Editing a minibinder against a Clp protease subunit

The target is the ATP-binding subunit of the ATP-dependent Clp protease from Gammaproteobacteria.

Target sequence, possibly a single domain: MKTVLIIKGLRQKYEAHHDVRYTNKAIQAAVDLSVKYITDRHLPDKAIDVIDEAGAKTRLIAPSKRKKTINVSDIESVVAKIARIPEKNGF

Starting binder: MSEREKLREEVLRLIKELEEALAELKRKNKGRESDPKIKKIDLRRAAIAMFLDAVNERIEEYSDEQLERLISMFREWLEQIRELLKQ

This is the structural model for those sequences.
């Protein structure tokens, strides 16, 4: 089974689960900012958390105010939080 | 081959290995998605997949330093995924 099909389907499943969409620029910002600010051997957990927490954050907002598209500024806000947090277990 | 081209090739190689490891993890967990622990793992796999796709799409735009950091990150991810596969 080729992995390319599974990975693309995973994005759609993830967005449906959180009832949000990510702009391509937001995902690219998640990569760039993770590489720049989430460094060293603890990076796997925190870098993944950038995307997870941006999506999950919308569920904490009242439905009438909930945005459905995650943009670059949302990613920047999450990276700022995560870069200050000590090592996080998981994965 | 230039140093940057060598780094790009290593990143692309790791992406392929990660894609294969993620697919294997999905197959191992098939039928168990009702378990909250497995559901959380499945969501994290999706986040990794989006990250890999973004890197692959713009592979030529990264500096040597960025490519080195991606290699380190992907090697750590691969190690963690392979550990999950042993469980």
């Amino acid at each position: 089974m080729k992995t390319v099909l599974i990975i693309k389907g995973l994005r759609q499943k993830y967005e449906a689960h959180h009832d949000v969409r990510y702009t391509n620029k937001a995902i690219q910002a998640a990569v760039d900012l993770s590489v720049k600010y989430i460094t060293d051997r603890h990076l796997p957990d925190k870098a993944i958390d950038v995307i997870d927490e941006a999506g999950a954050k919308t569920r904490l907002i009242a439905p009438s105010k909930r945005k459905k598209t995650i943009n670059v500024s949302d990613i920047e806000s999450v990276v700022a939080k995560i870069a200050r947090i000590p090592e996080k277990n998981g994965f | 081959m230039s140093e940057r081209e060598k780094l790009r090739e290593e990143v692309l190689r790791l992406i392929k290995e990660l894609e294969e490891a993620l697919a294997e993890l999905k197959r191992k967990n098939k039928g168990r998605e009702s378990d909250p622990k497995i559901k959380k793992i499945d969501l994290r796999r999706a986040a990794i997949a989006m990250f890999l796709d973004a890197v692959n799409e713009r592979i030529e735009e990264y500096s040597d330093e960025q490519l080195e950091r991606l290699i380190s990150m992907f090697r750590e991810w691969l190690e963690q995924i392979r550990e999950l596969l042993k469980q």

Every structure and binding outcome here comes from a model, and none has been measured.

Step 1. The binder takes I48->L and I81->L. Its I48, in helix 2, rests against the target's own I48, while I81 in helix 3 has no lasting contact. Predicted affinity falls sharply, and no reliable bound structure emerges. Leucine only moves a branch point, so shape may matter at one of these sites.

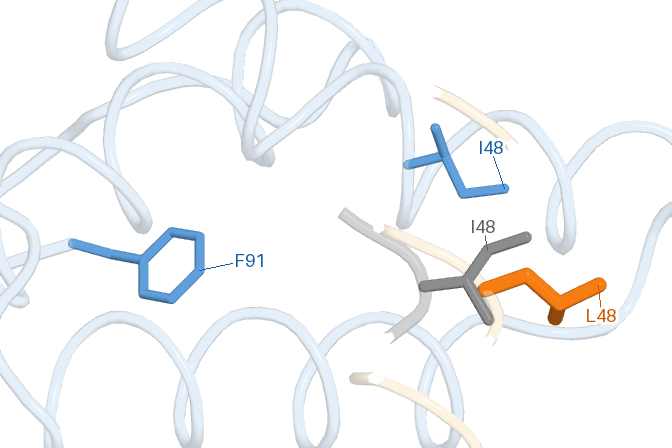
Binder edit I48->L, with the old side chain gray, the new one orange, and target I48 and F91 blue. Each close-up shows one of several predicted models, with close polar atoms joined by dashes; only those that persist from model to model count as bonds in the text.

Step 2. I48->L now comes with A54->T, changing residues that touch target I48 and I27 respectively. We'd expect much weaker binding than the working design's. The variant cannot be placed with confidence. Suspicion falls on I48->L, shared with step 1, though neither step isolates it.

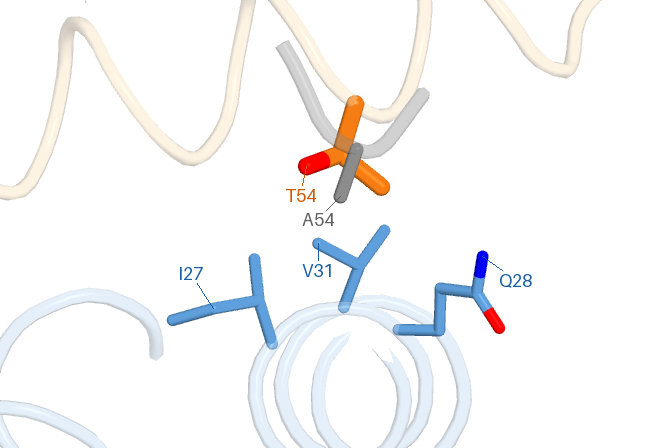
A54->T beside target I27, Q28 and V31.

Step 3. The edits are R44->K and E76->W. Binder R44 forms salt bridges with target D49 and D52, hydrogen-bonds to the D45 backbone and touches I48; binder E76 meets target P44. The computed verdict is strongly detrimental, with no dependable complex to inspect. Lysine may not reproduce arginine's spread of bonds, or tryptophan may be too bulky.

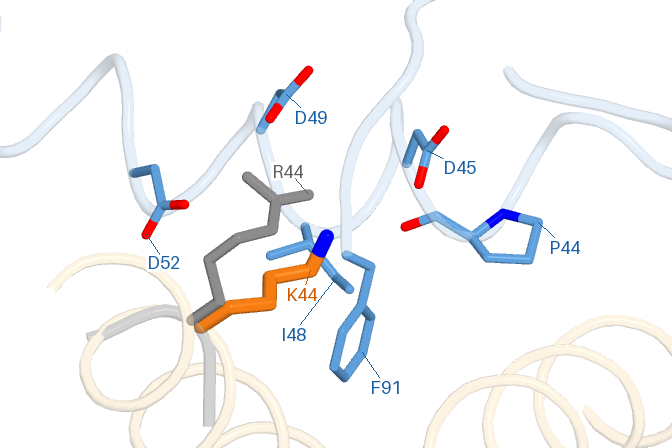
R44->K, overlaid on the earlier pose, near target D45, I48, D49 and D52.

Step 4. This step combines D42->E, R69->T, L70->M and E76->K. On the target, D42 pairs with K13, R69 holds V35 and T39, L70 touches V35, and E76 touches P44. The predicted outcome is a large loss of affinity, leaving the binding mode uncertain. One possible cost is R69's hydrogen bond to the target V35 backbone, a long reach for threonine.

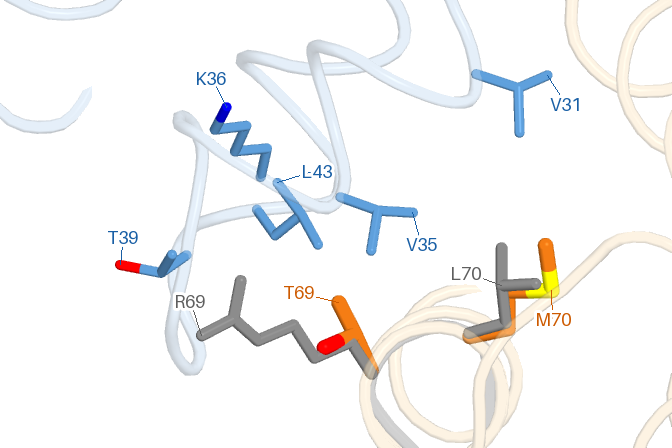
R69->T and L70->M, overlaid on the earlier pose, near target V31, V35 and T39.

Step 5. Next are E19->P and A47->L. Binder E19, in helix 1, hydrogen-bonds to target T3 and touches I7; binder A47, in helix 2, touches target I51. In the model, the variant seems to bind more strongly, and it becomes the working design. P19 still touches T3 and I7, while L47 reaches target Y14, I48, I51 and D52. Leucine plausibly fills a mostly hydrophobic space that alanine leaves open, though either edit could contribute.

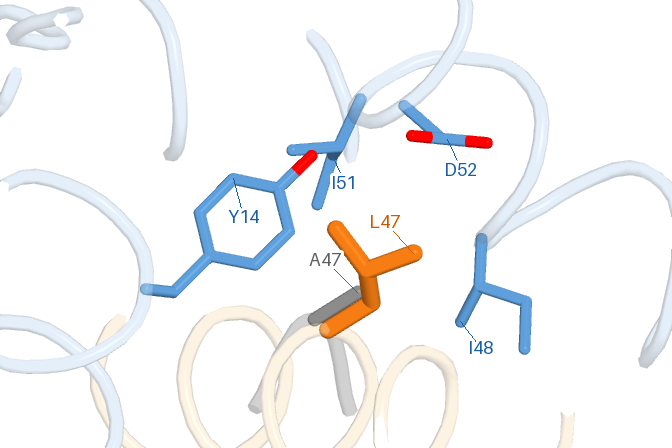
A47->L among target Y14, I48, I51 and D52.

Step 6. E76->K alone reverses the charge of a helix 3 residue lying against target P44. Predicted binding is likely equal to the working design's, so E76 stays. Lysine keeps the P44 contact, and elsewhere binder D53 gains a salt bridge to target K8. The P44 contact probably depends little on charge.

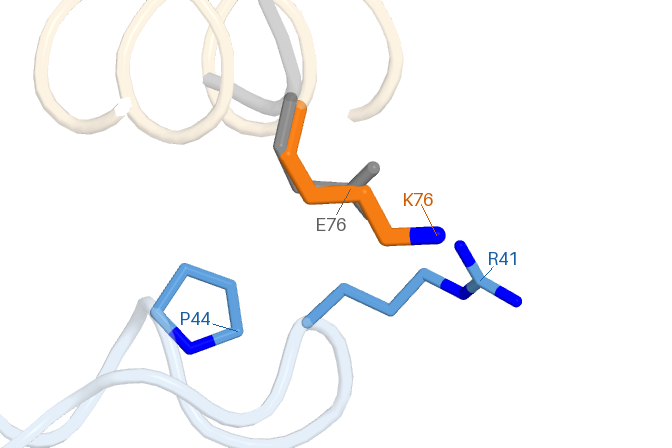
E76->K beside target R41 and P44.

Step 7. The binder takes F51->P, R58->L, L70->S and Q80->Y. F51 sits against target V31 and A47, R58 touches target Q28 and pairs with D32, L70 meets target V35, and Q80 grazes target P44, D45 and F91. Modelled affinity is greatly reduced, and no trustworthy structure results. Proline in the middle of helix 2 and the removal of a salt bridge are both plausible causes.

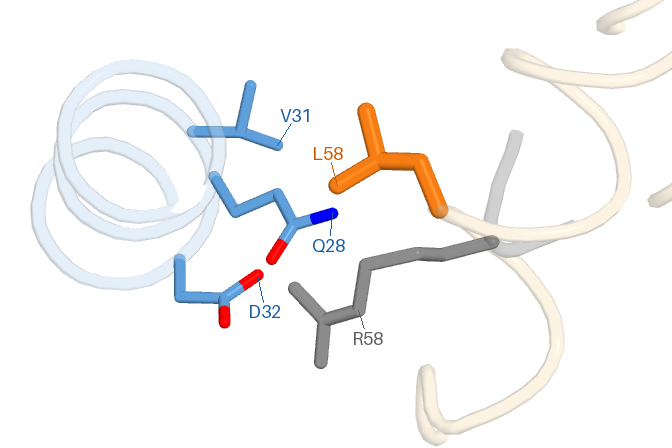
R58->L, overlaid on the earlier pose, near target Q28, V31 and D32.

Step 8. M50->Y changes a helix 2 residue nestled among target R11, Y14, Y22 and I27. We'd expect this variant to bind far more weakly than the working design. The model finds no convincing placement, which suggests that this pocket accepts a flexible methionine more readily than a rigid ring with a polar tip.

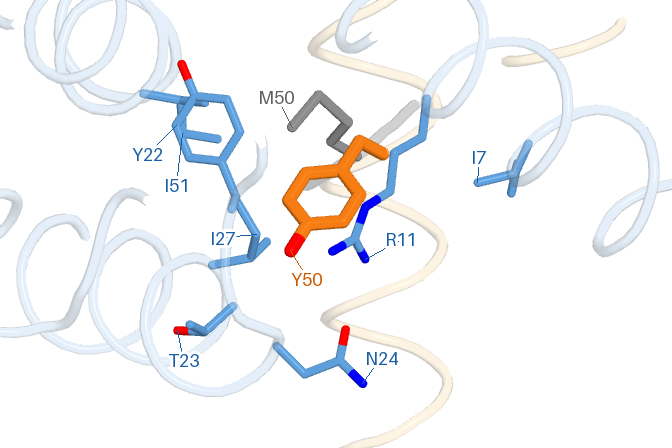
M50->Y, overlaid on the earlier pose, among target R11, Y22 and I27.

Step 9. F51->L and Q80->T replace the ring against target V31 and A47 and the glutamine that skims target P44, D45 and F91. The model judges the pair detrimental. L51 touches target V31, A47, I48 and I51, while T80 makes no lasting contact. These contacts don't readily explain the loss, though position 51 may prefer a broad aromatic surface.

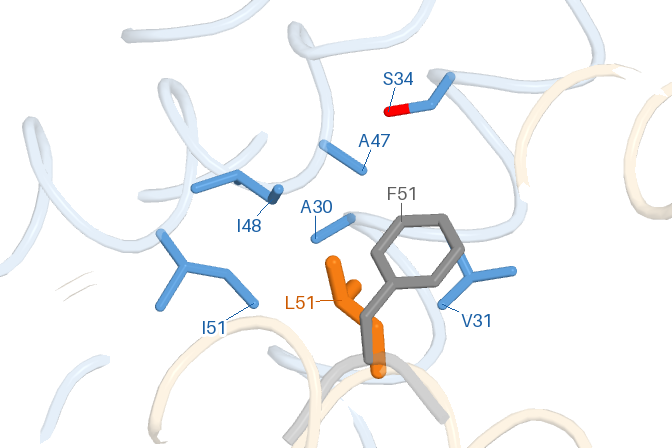
F51->L among target V31, A47, I48 and I51.

Step 10. L43->D puts an acid in place of a helix 2 leucine that leans on target Y14. The prediction is a gain of affinity, and the edit joins the working design. D43 only brushes target Y14 and H18, so added packing is an unlikely explanation. A small polar residue may simply suit this spot near a histidine.

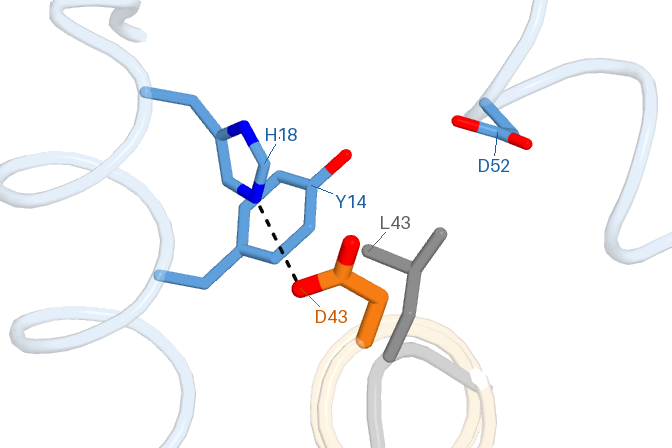
L43->D near target Y14, H18 and D52.

Step 11. The edits are K6->R, P19->E, K39->E and E76->A. Neither lysine has a steady partner on the target, while P19 touches target T3 and I7, and E76 touches target R41 and P44. The modelled variant appears to bind far less strongly. None of the new residues holds a contact, and binder A49 and D53 lose target I7 as binder A54 loses Q28. Loosening around the target's first helix may be part of the cause.

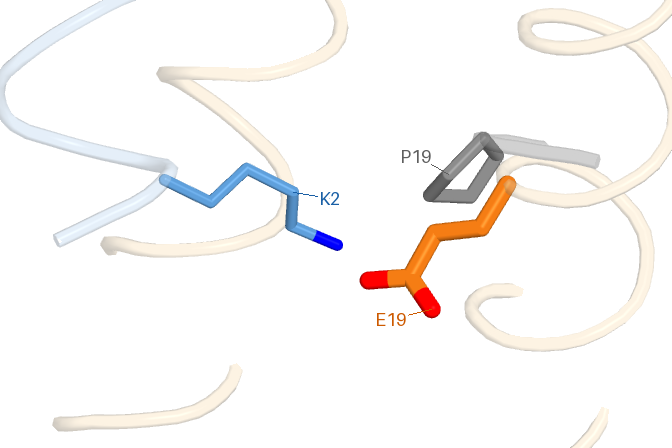
P19->E near target K2, with the old binder overlaid on the new pose.

Step 12. P19->E is made by itself, removing the proline against target T3 and I7. Computed binding is likely far worse than the working design's, and no clear bound arrangement appears. The starting design has glutamate here, so the penalty probably depends on the rest of the sequence.

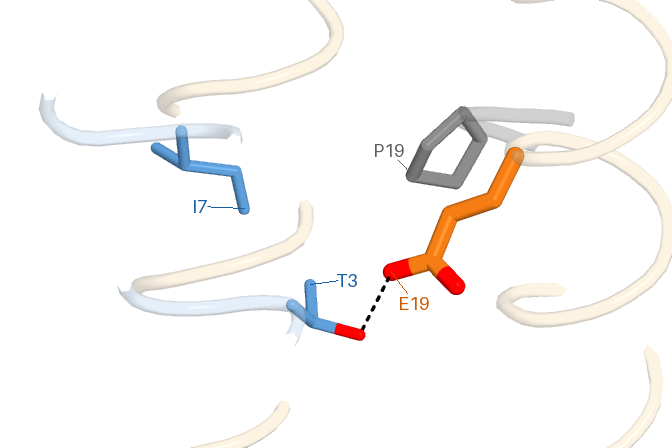
P19->E beside target T3 and I7.

Step 13. This step brings F51->W, D53->T, R69->K and E76->A. F51 now contacts target V31, A47, I48 and I51; D53 touches target I7; R69 holds target V35 and T39; and E76 meets target R41 and P44. Predicted affinity drops. W51 adds a hydrogen bond to the target A47 backbone, but K69 loses T39 and the bond to the V35 backbone, T53 only grazes I7, and A76 lets go of P44. Those losses may outweigh anything tryptophan offers.

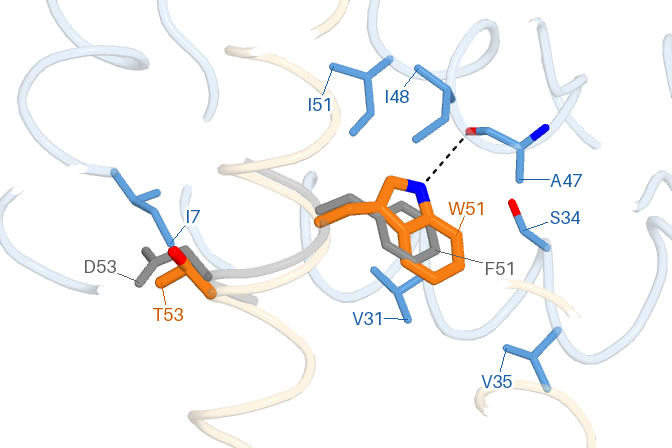
F51->W and D53->T with target I7, V31, S34 and A47.

Step 14. N56->S, R58->E, L70->A and E76->H come together. N56 has no regular contact, R58 meets target Q28 and D32, L70 touches target V35, and E76 lies against target R41 and P44. Binding is expected to be much weaker, and the complex cannot be modelled reliably. Glutamate at 58 would face the acidic target D32, so repulsion is a reasonable guess, alongside reduced packing at 70.

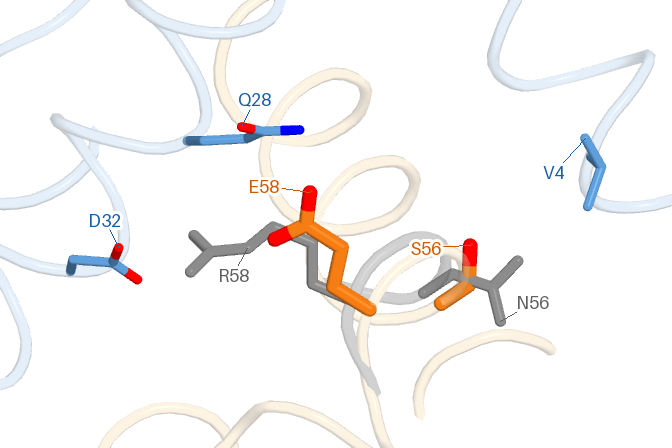
R58->E and N56->S, overlaid on the earlier pose, near target V4, Q28 and D32.

Step 15. The binder takes L47->V, V55->T, N56->F and L70->V. L47 spans target Y14, I48, I51 and D52, V55 touches target V31, L70 touches target V35, and N56 has no steady partner. The predicted effect is strongly detrimental. V47 no longer reaches D52 and T55 hardly meets V31, while V70 keeps V35 and F56 finds no lasting contact. Thinner hydrophobic packing along helix 2 may be responsible.

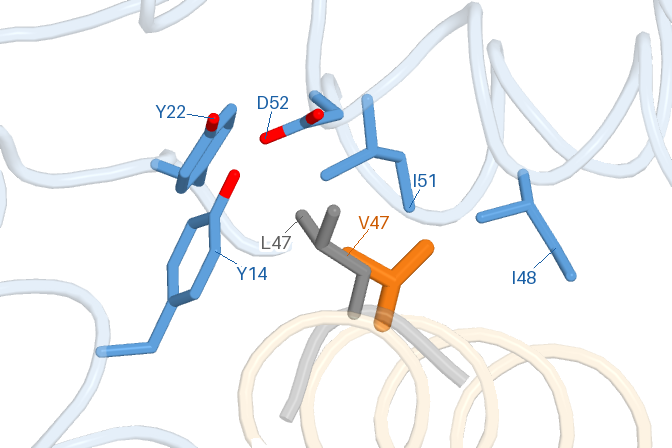
L47->V among target Y14, I48, I51 and D52.

Step 16. The edits are P19->E, R45->L, F51->W and M73->L. P19 touches target T3 and I7, R45 target L10, and M73 target A47, while F51 lies against target V31, A47, I48 and I51. The model predicts a gain of affinity, and all four enter the working design. W51 contacts target V31, S34, V35 and A47 and hydrogen-bonds to the A47 backbone, which phenylalanine's ring cannot do. L73 shifts to target L43 and P44, L45 keeps L10, and E19 keeps I7. Binder L22 also gains target I7, and binder A23 gains T3 and I6, which may help explain why E19 is tolerated now. No single edit can take the credit, particularly as W51 makes the same bond in step 13.

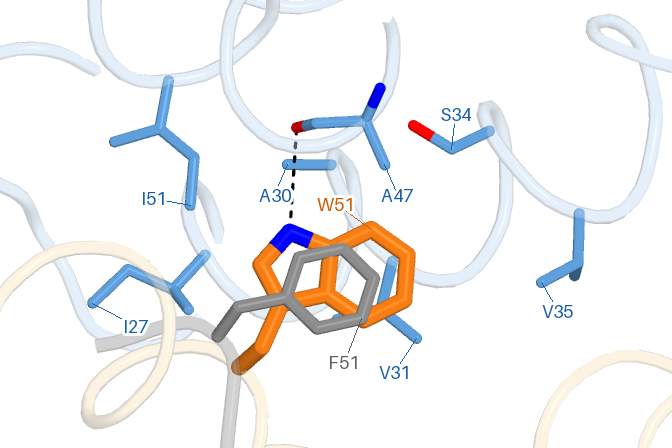
F51->W among target V31, S34, V35 and A47.

Step 17. R58->S shortens the helix 2 residue that touches target Q28 and forms a salt bridge with D32. The variant seems, in the model, to bind far less strongly, with no well-defined placement. Serine has neither arginine's reach nor its charge, so the salt bridge probably matters, consistent with steps 7 and 14.

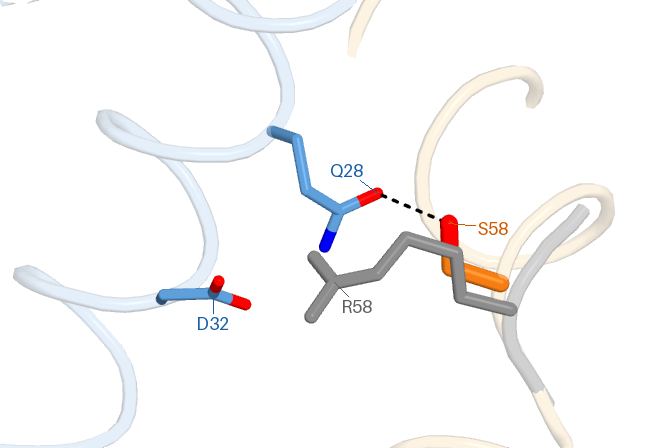
R58->S beside target Q28 and D32.

The best design is the one from step 16, predicted to bind far better than the start. It carries L43->D, R45->L, A47->L, F51->W and M73->L, with position 19 back at its original glutamate.

Final binder: MSEREKLREEVLRLIKELEEALAELKRKNKGRESDPKIKKIDDRLALIAMWLDAVNERIEEYSDEQLERLISLFREWLEQIRELLKQ

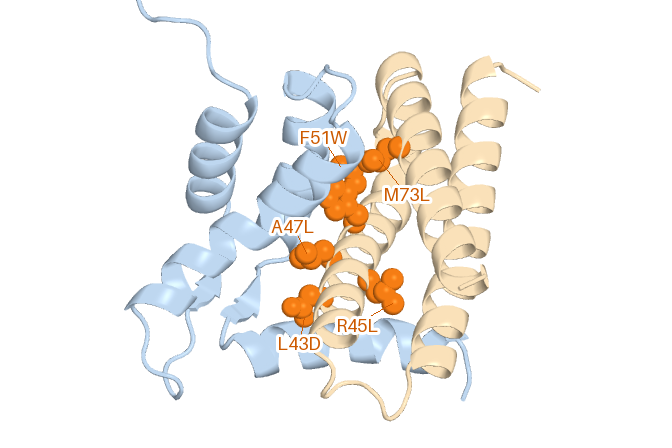
The final complex, with the target pale blue, the binder pale orange and side chains that differ from the start as orange spheres.

Against this target, the predictions favor a hydrophobic face on binder helix 2. That means leucine at 47 reaching target Y14 and I51, isoleucine at 48 against target I48, flexible methionine at 50 beside target Y22 and I27, and an aromatic ring at 51 over target V31 and A47. Binder V55, L70, L73 and W77 extend that surface. The evidence for 47, 48 and 51 comes only from combined edits.

Around this face, they favor arginine at 58 for target D32, aspartate at 43 near target H18 and, less certainly, arginines at 44 for the acidic patch around target D45 and at 69 for the target V35 backbone. Binder position 76 accepts either charge, while the choice at 19 depends on context. They argue against tyrosine at 50, against losing the long positive side chain at 58 and, more tentatively, against shrinking the hydrophobic residues of helix 2 or placing a proline among them.